The target was NADH-quinone oxidoreductase subunit E from Anaerocolumna.

Target sequence: MKEQYEKLEELLDYYSDNYNNINSDQEAIKQLLHETQEIFDYLPADALQKISDKLDIKLSALSAFIKLIPQLKGENFKHKLTVCSGPRCGAKGGATILNAVEKELNVKPGKVTKDGTFLLVTQNCLKKCKTSPNIKIDEDIYHNVTVQNIPDIIKKYKK

Starting binder sequence: GEEERREKAKKAVKQFLKLLRRKVEEIKKLGEGEAREKRERLRAINAARYARQREAIERYIGSDEEMRELLVEFLELKRALQ

Structure prediction before any mutation:
């Protein structure tokens, strides 16, 4: 585990030191993703976050490459749970909801639960947050979420 | 300057050799079937990395003994991928 992240850091140092704008070099990004996958056997969400932070590549771009390239294996999970927690959603209780979801799932954003059921992510809400706080599980949107109803919502997706 | 440019080029070659050396050792531990696709992919990556540094290598190989040593190591690792 620690050794894998050390290997990733050395790999990222190479790309950081030898590319002025890796975003203009799709082949380099594909190569980086394959090499990262060889380190971890798949592409963990937190490894993608480190790539994004170090090399200034948008996470959405990395996700798009993983979607388009069959050999790349993203994080393995059954459901994606998204909490809308931008500044505007935070003022309507989004931060409280995020904390409650973290406690219920026992993970931080970017991580998959130990049983593989949920990937927790956050997303800034755009100006259309009339029903905030919202959570989204796969394609299901839950509006006006409260701390009290989080366990029941999550239970619907457990076996 | 020229000295700074030369040292930067050597650093880049050292960095990619470190990555290549590790991957060659990992591939040697695999069975022949598992290794073929990974070896092909590594050859392509290695060729791309060499191409990025080719001008710098050619510029300094005549005058810089360390660059010559790095190129020798690169060629040895490349042969190990054959």
């Amino acid at each position: 585990m620690k050794e894998q992240y050390e290997k990733l850091e050395e790999l990222l140092d190479y790309y950081s030191d030898n590319y002025n704008n890796i975003n203009s070099d799709q082949e380099a990004i594909k190569q980086l993703l394959h090499e990262t996958q060889e380190i971890f056997d798949y592409l963990p969400a937190d490894a993608l976050q480190k790539i994004s932070d170090k090399l200034d590549i948008k996470l959405s771009a990395l996700s798009a490459f993983i979607k388009l390239i069959p050999q790349l294996k993203g994080e393995n999970f059954k459901h994606k749970l998204t909490v809308c927690s931008g500044p505007r959603c935070g003022a309507k209780g989004g931060a409280t909801i995020l904390n409650a979801v973290e406690k219920e799932l026992n993970v931080k954003p970017g991580k998959v639960t130990k049983d593989g059921t949920f990937l927790l992510v956050t997303q800034n809400c755009l100006k259309k947050c009339k029903t905030s706080p919202n959570i989204k599980i796969d394609e299901d949107i839950y509006h006006n979420v409260t701390v009290q109803n989080i366990p029941d919502i999550i239970k619907k997706y457990k076996k | 300057g020229e000295e700074e440019r030369r040292e930067k080029a050597k650093k880049a070659v050292k960095q990619f050799l470190k990555l290549l050396r590790r991957k060659v050792e990992e591939i040697k531990k695999l069975g022949e079937g598992e290794a073929r696709e990974k070896r092909e992919r590594l050859r392509a990556i290695n060729a791309a990395r060499y191409a990025r540094q080719r001008e710098a290598i050619e510029r300094y190989i005549g005058s810089d003994e360390e660059m010559r040593e790095l190129l020798v190591e690169f060629l040895e690792l490349k042969r190990a991928l054959q």

All structures and effects described here were computed predictions, and none was confirmed by experiment.

Design 1 made the substitution K23R in helix 1 of the starting binder, which served as the first reference and had no reliable placement on the target from which to read contacts. The change was predicted to be harmful. The variant had no reliable placement either, so the cost of exchanging one positive side chain for another went unexplained.

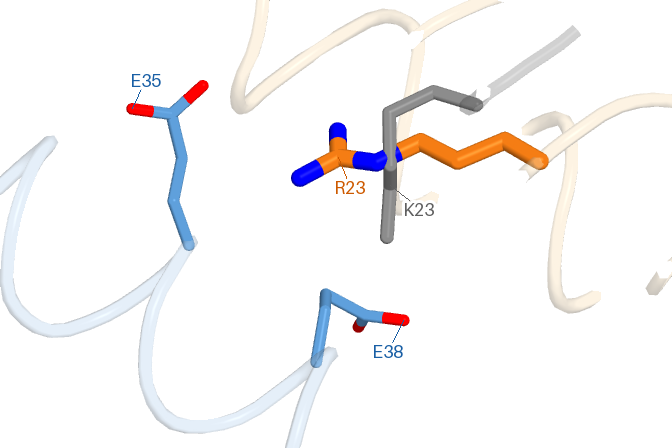
K23R near target E35 and E38, with the old side chain in gray, the new one in orange and target residues in blue. Dashes in these pictures mark polar contacts in a single prediction; only those that persist from model to model count as bonds in the text.

Design 2 made the opposite exchange in helix 2, R41K, at an arginine with no assignable partner. It was predicted to weaken binding. The binder's position remained uncertain and offered no structural reason.

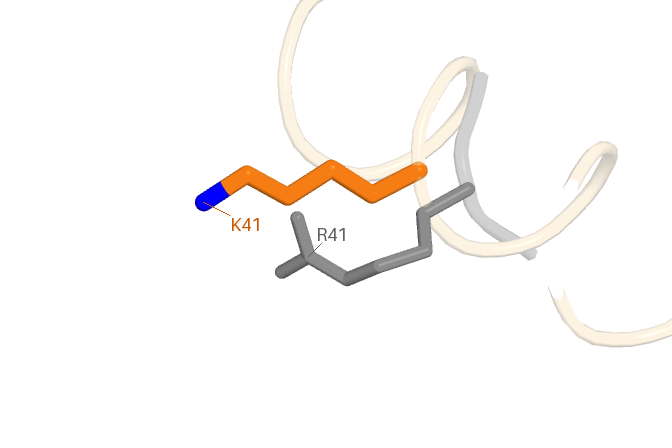
R41K, with the old binder overlaid on the new pose and no target residue near enough to draw.

Design 3 paired K11Y in helix 1 with Q53L in helix 2, replacing two polar residues of unknown contacts with more hydrophobic ones. Together they were predicted to be deleterious. No trustworthy interface emerged, and neither substitution could be blamed alone.

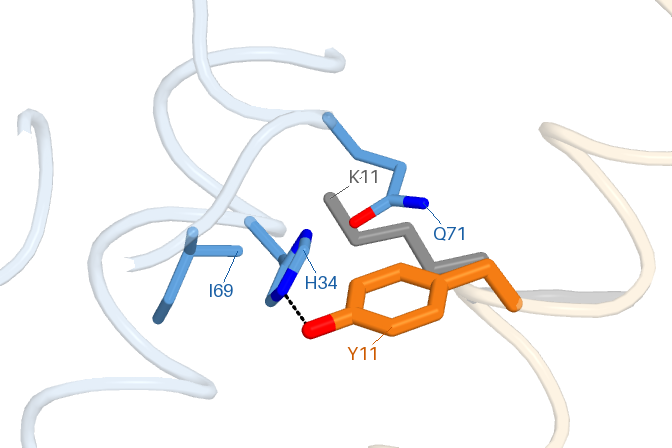
K11Y with target H34, I69 and Q71, the old binder overlaid on the new pose.

In design 4, Q15Y put an aromatic ring in place of a helix 1 amide whose partners were undefined. The prediction was for weaker binding, with the complex too uncertain to show why.

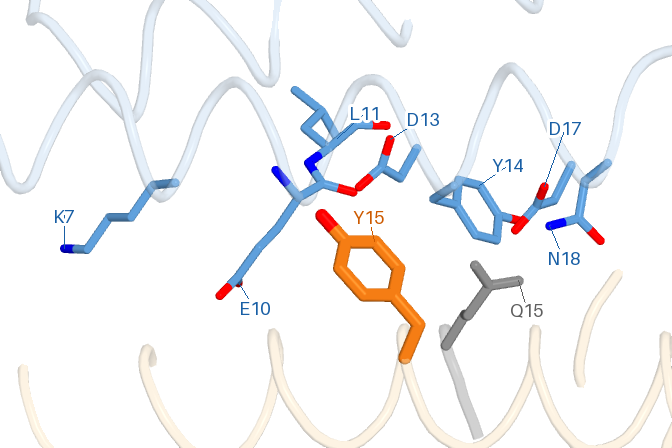
Q15Y among target residues including E10, Y14, D17 and N18.

Design 5 combined F16V and R22L, removing a ring and a positive charge from helix 1, neither with established contacts. The pair was predicted to be harmful. The binder again lacked a dependable orientation, and the starting sequence remained the reference.

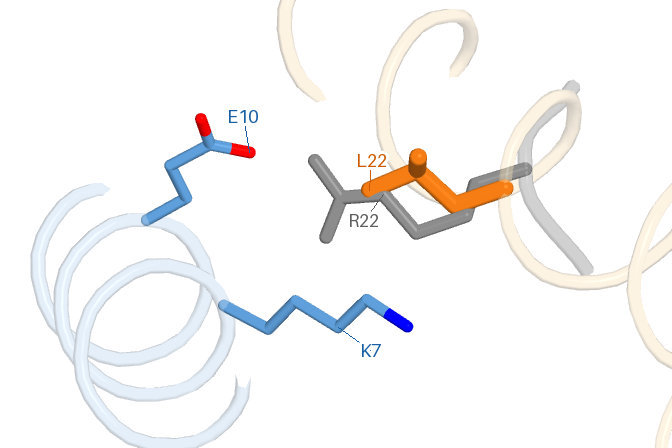
R22L beside target K7 and E10.

Design 6 joined A12S in helix 1 to R49G in helix 2, where the old residues likewise had no known partners. This combination was predicted to be beneficial and became the reference. The binder now took a defined position, with S12 hydrogen-bonded to target N18 and G49 making no consistent contact. The new hydroxyl may have anchored helix 1, and losing the long arginine may have let helix 2 approach, but the two contributions were not separated.

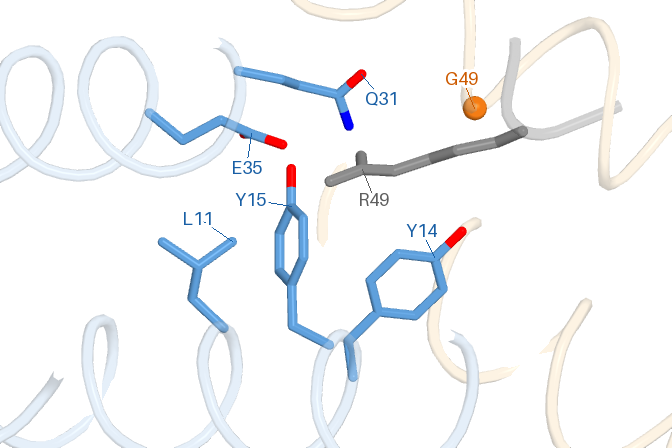
R49G with target L11, Y14, Y15, Q31 and E35.

Design 7 introduced S12E and Q15S. In the reference, both binder residues hydrogen-bonded to target N18, and Q15 also bonded to target D17 and lay against target Y14. Binding was predicted to weaken greatly, and the binder lost its defined position. Glutamate may have been repelled by target D17, while serine was probably too short to do the glutamine's work.

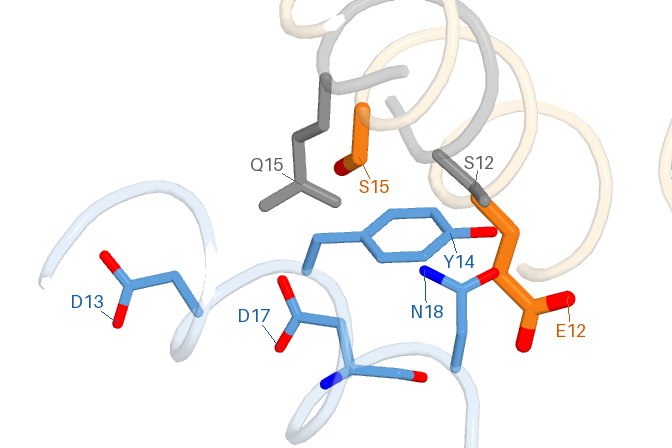
S12E and Q15S with target D13, Y14, D17 and N18.

Design 8 carried S12A and E26W, changing the serine bonded to target N18 and a helix 1 glutamate that formed a salt bridge with target K7. The result was predicted to be strongly deleterious, and no reliable complex remained. Neither new side chain could reproduce its predecessor's polar interaction, so either loss might have been responsible.

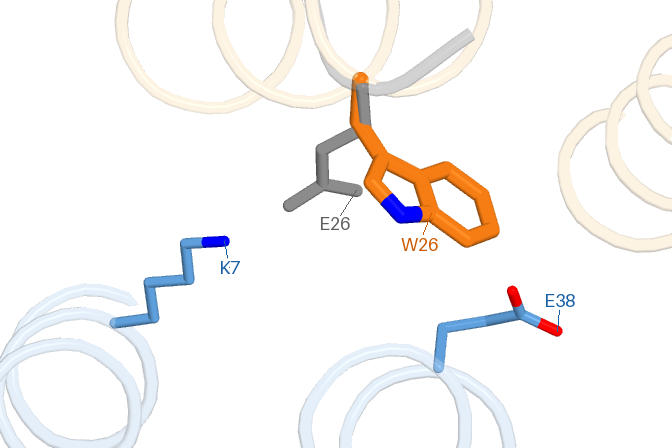
E26W near target K7 and E38, with the variant overlaid on the earlier design's pose.

Design 9 tested G49I, at the helix 2 glycine that had no regular partner. It was predicted to be harmful, even though I49 rested against target Q31 and binder R52 gained a hydrogen bond to target Y19. These added contacts did not explain the decline, though a branched side chain might have disturbed the seating of the helix.

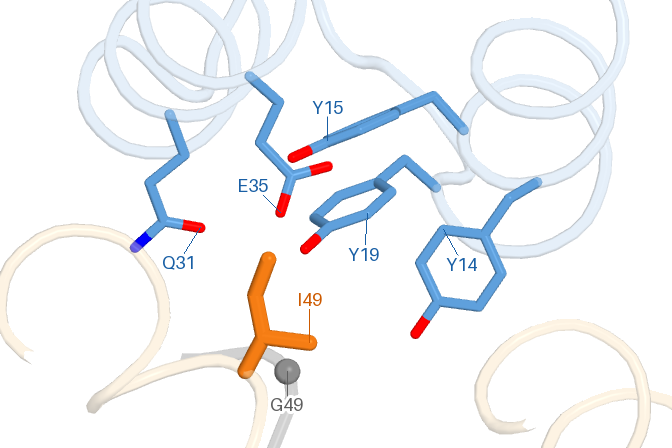
G49I with target Y14, Y15, Y19, Q31 and E35.

In design 10, S12D and R41K altered the hydrogen-bond partner of target N18 and a salt-bridge partner of target E38, respectively. They were predicted to weaken binding sharply, and the binder could no longer be placed with confidence. Aspartate may have brought unwelcome negative charge near target D17, or lysine may have been a poor stand-in for arginine's broader charged group.

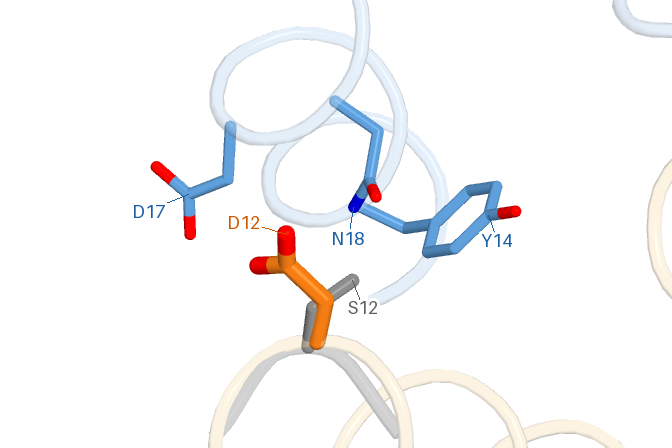
S12D beside target Y14, D17 and N18.

Design 11 combined K18R and R41I. Binder K18, in helix 1, had leaned on target E10 and formed a salt bridge with it, while R41 had paired with target E38. The substitutions were predicted to be very harmful and left the interface unresolved. Losing the charge at position 41 was the more drastic chemical change, but K18R could also have contributed.

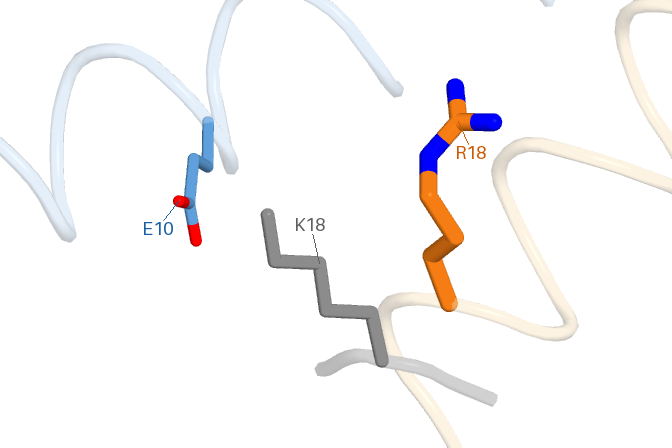
K18R and target E10, with the variant overlaid on the earlier design's pose.

Design 12 used E26D to shorten the acid paired with target K7 by one methylene. This was predicted to strengthen binding greatly, and it joined S12 and G49 in the reference. D26 kept the salt bridge, and binder K38 gained a hydrogen bond to the backbone of target E38, although binder K29 came near the like-charged target K7. The shorter side chain plausibly drew the proteins closer while preserving the charge pair.

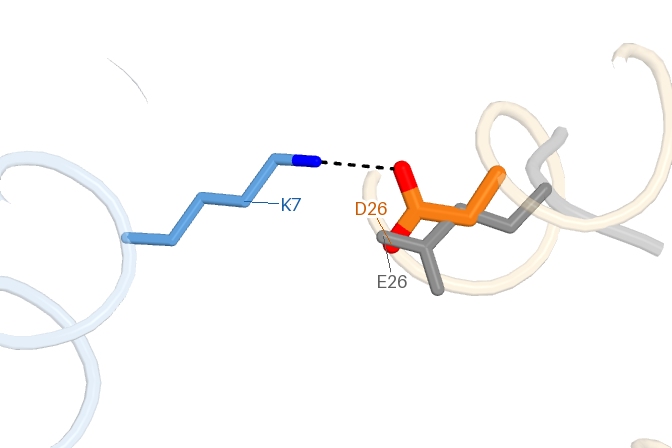
E26D beside target K7.

Design 13 made R41A alone, trimming the arginine that both lay against target E38 and paired with its charge. The change was predicted to be severely deleterious. A41 only grazed that glutamate, binder K38 lost its hydrogen bond to the target backbone, and binder K29 moved away from target K7. The arginine therefore seemed to hold this end of the interface close, consistent with the declines in every other design that replaced it.

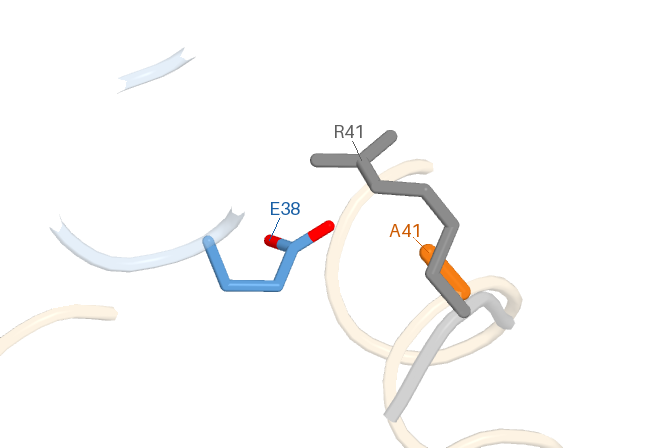
R41A beside target E38.

In design 14, R22W replaced a helix 1 arginine that rested on target K7. The substitution was predicted to be helpful and was carried forward. W22 packed against target K7 and I39 and hydrogen-bonded to target E10, while binder K18 lost its salt bridge to that glutamate. The indole probably suited this mixed patch by offering a broad nonpolar face and a hydrogen-bond donor without putting positive charge beside a lysine.

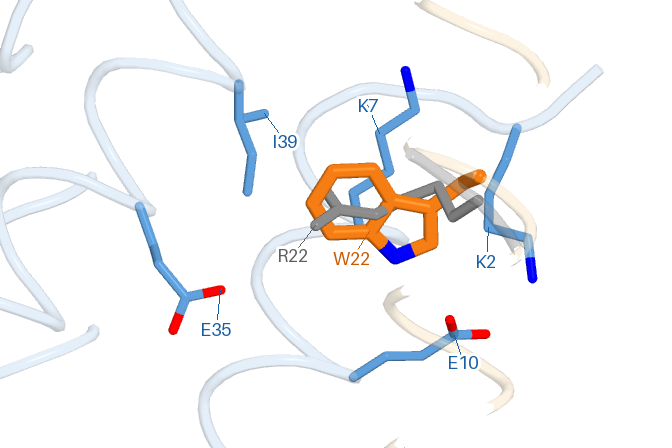
R22W with target K2, K7, E10, E35 and I39.

Design 15 paired K29M in helix 1 with N46K in helix 2, where the old residues had only brushed target M1 and E35, respectively. Much weaker binding was predicted. M29 found no lasting partner, and K46 formed a salt bridge with target E35 as binder K23 lost its own. Binder W22 gave up target I39 and the hydrogen bond to target E10, lying instead against target E6 and E10, and binder K18 regained its salt bridge. The new lysine may have competed with K23 and shifted helix 1, though it was not tested alone.

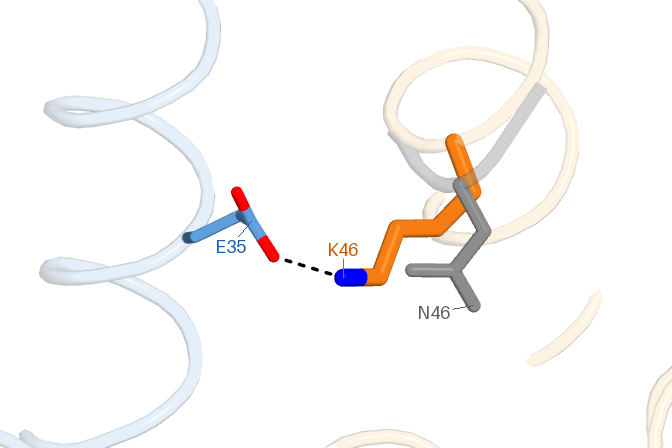
N46K beside target E35.

Design 16 introduced G49V at a glycine that, in this reference, made only faint contact with target Y14. It was predicted to be highly deleterious. V49 pressed against that tyrosine and binder L42 met target E38, but binder W22 lost its hydrogen bond to target E10. The valine may have acted as a wedge, altering the fit some distance away.

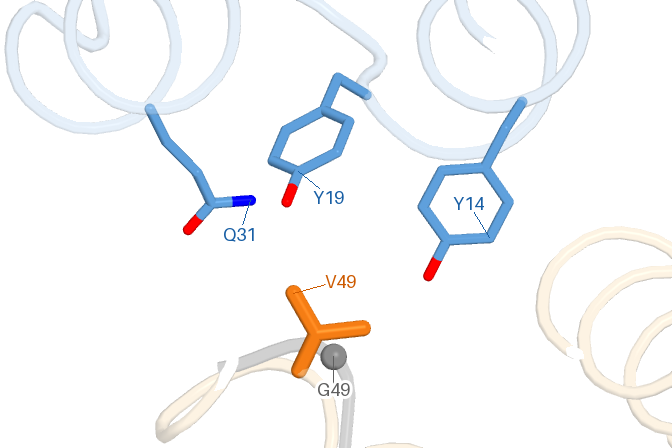
G49V with target Y14, Y19 and Q31.

Design 17 revisited G49I, now with D26 and W22 present and the glycine just reaching target Y14. It was predicted to be harmful, though less so than valine. I49 contacted target Y14 and Q31, and binder R52 lost its hydrogen bond to the backbone of target N18. Both branched residues apparently fitted less well than glycine, but size alone could not explain why the smaller one cost more.

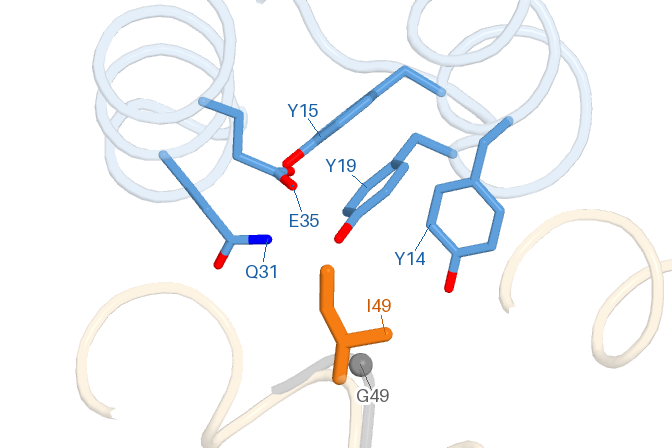
G49I among target Y14, Y15, Y19, Q31 and E35.

The best overall was design 14, which carried A12S, R22W, E26D and R49G. It had a confidently modelled interface and was predicted to bind far more strongly than the starting binder.

Final binder sequence: GEEERREKAKKSVKQFLKLLRWKVEDIKKLGEGEAREKRERLRAINAAGYARQREAIERYIGSDEEMRELLVEFLELKRALQ

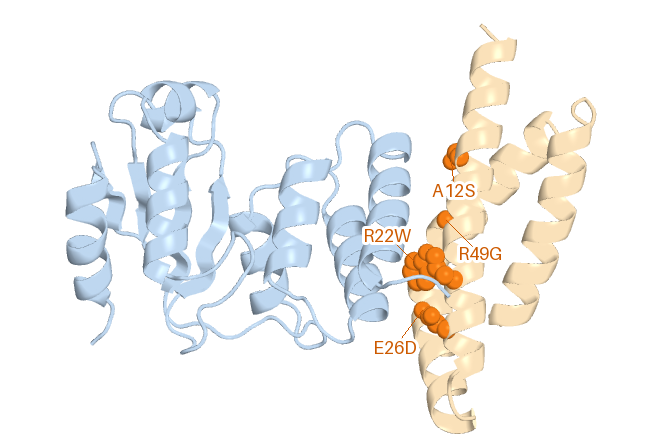
The whole final complex, with the target in pale blue, the binder in pale orange and side chains that differ from the start as orange spheres.

Against this target, the predictions favored a first helix with a nonpolar middle held between polar anchors. At one end, binder S12 and Q15 hydrogen-bonded to target N18, and binder K11 and Q15 engaged target D17. In the middle, binder F16 and L19 covered target Y14, and tryptophan was preferred to arginine at position 22, among target K7, E10 and I39. Beyond it, binder K23 paired with target E35, and position 26 did best with a short acid facing target K7.

On the second helix, the predictions favored arginine at 41, working with binder K38 at target E38, and glycine at 49. Binder I45 supplied nonpolar packing against target H34, E35 and E38, binder R52 reached target N18 and Y19, and binder Q53 hydrogen-bonded to target Y14, although none of these three was varied alone. The predictions disfavored removing R41 or placing a branched side chain at 49, even when it added contacts. Less certainly, because the evidence came from paired substitutions, they also argued against an acid at 12, a shortened side chain at 15, a bulky aromatic at 26 and a lysine at 46 competing for target E35.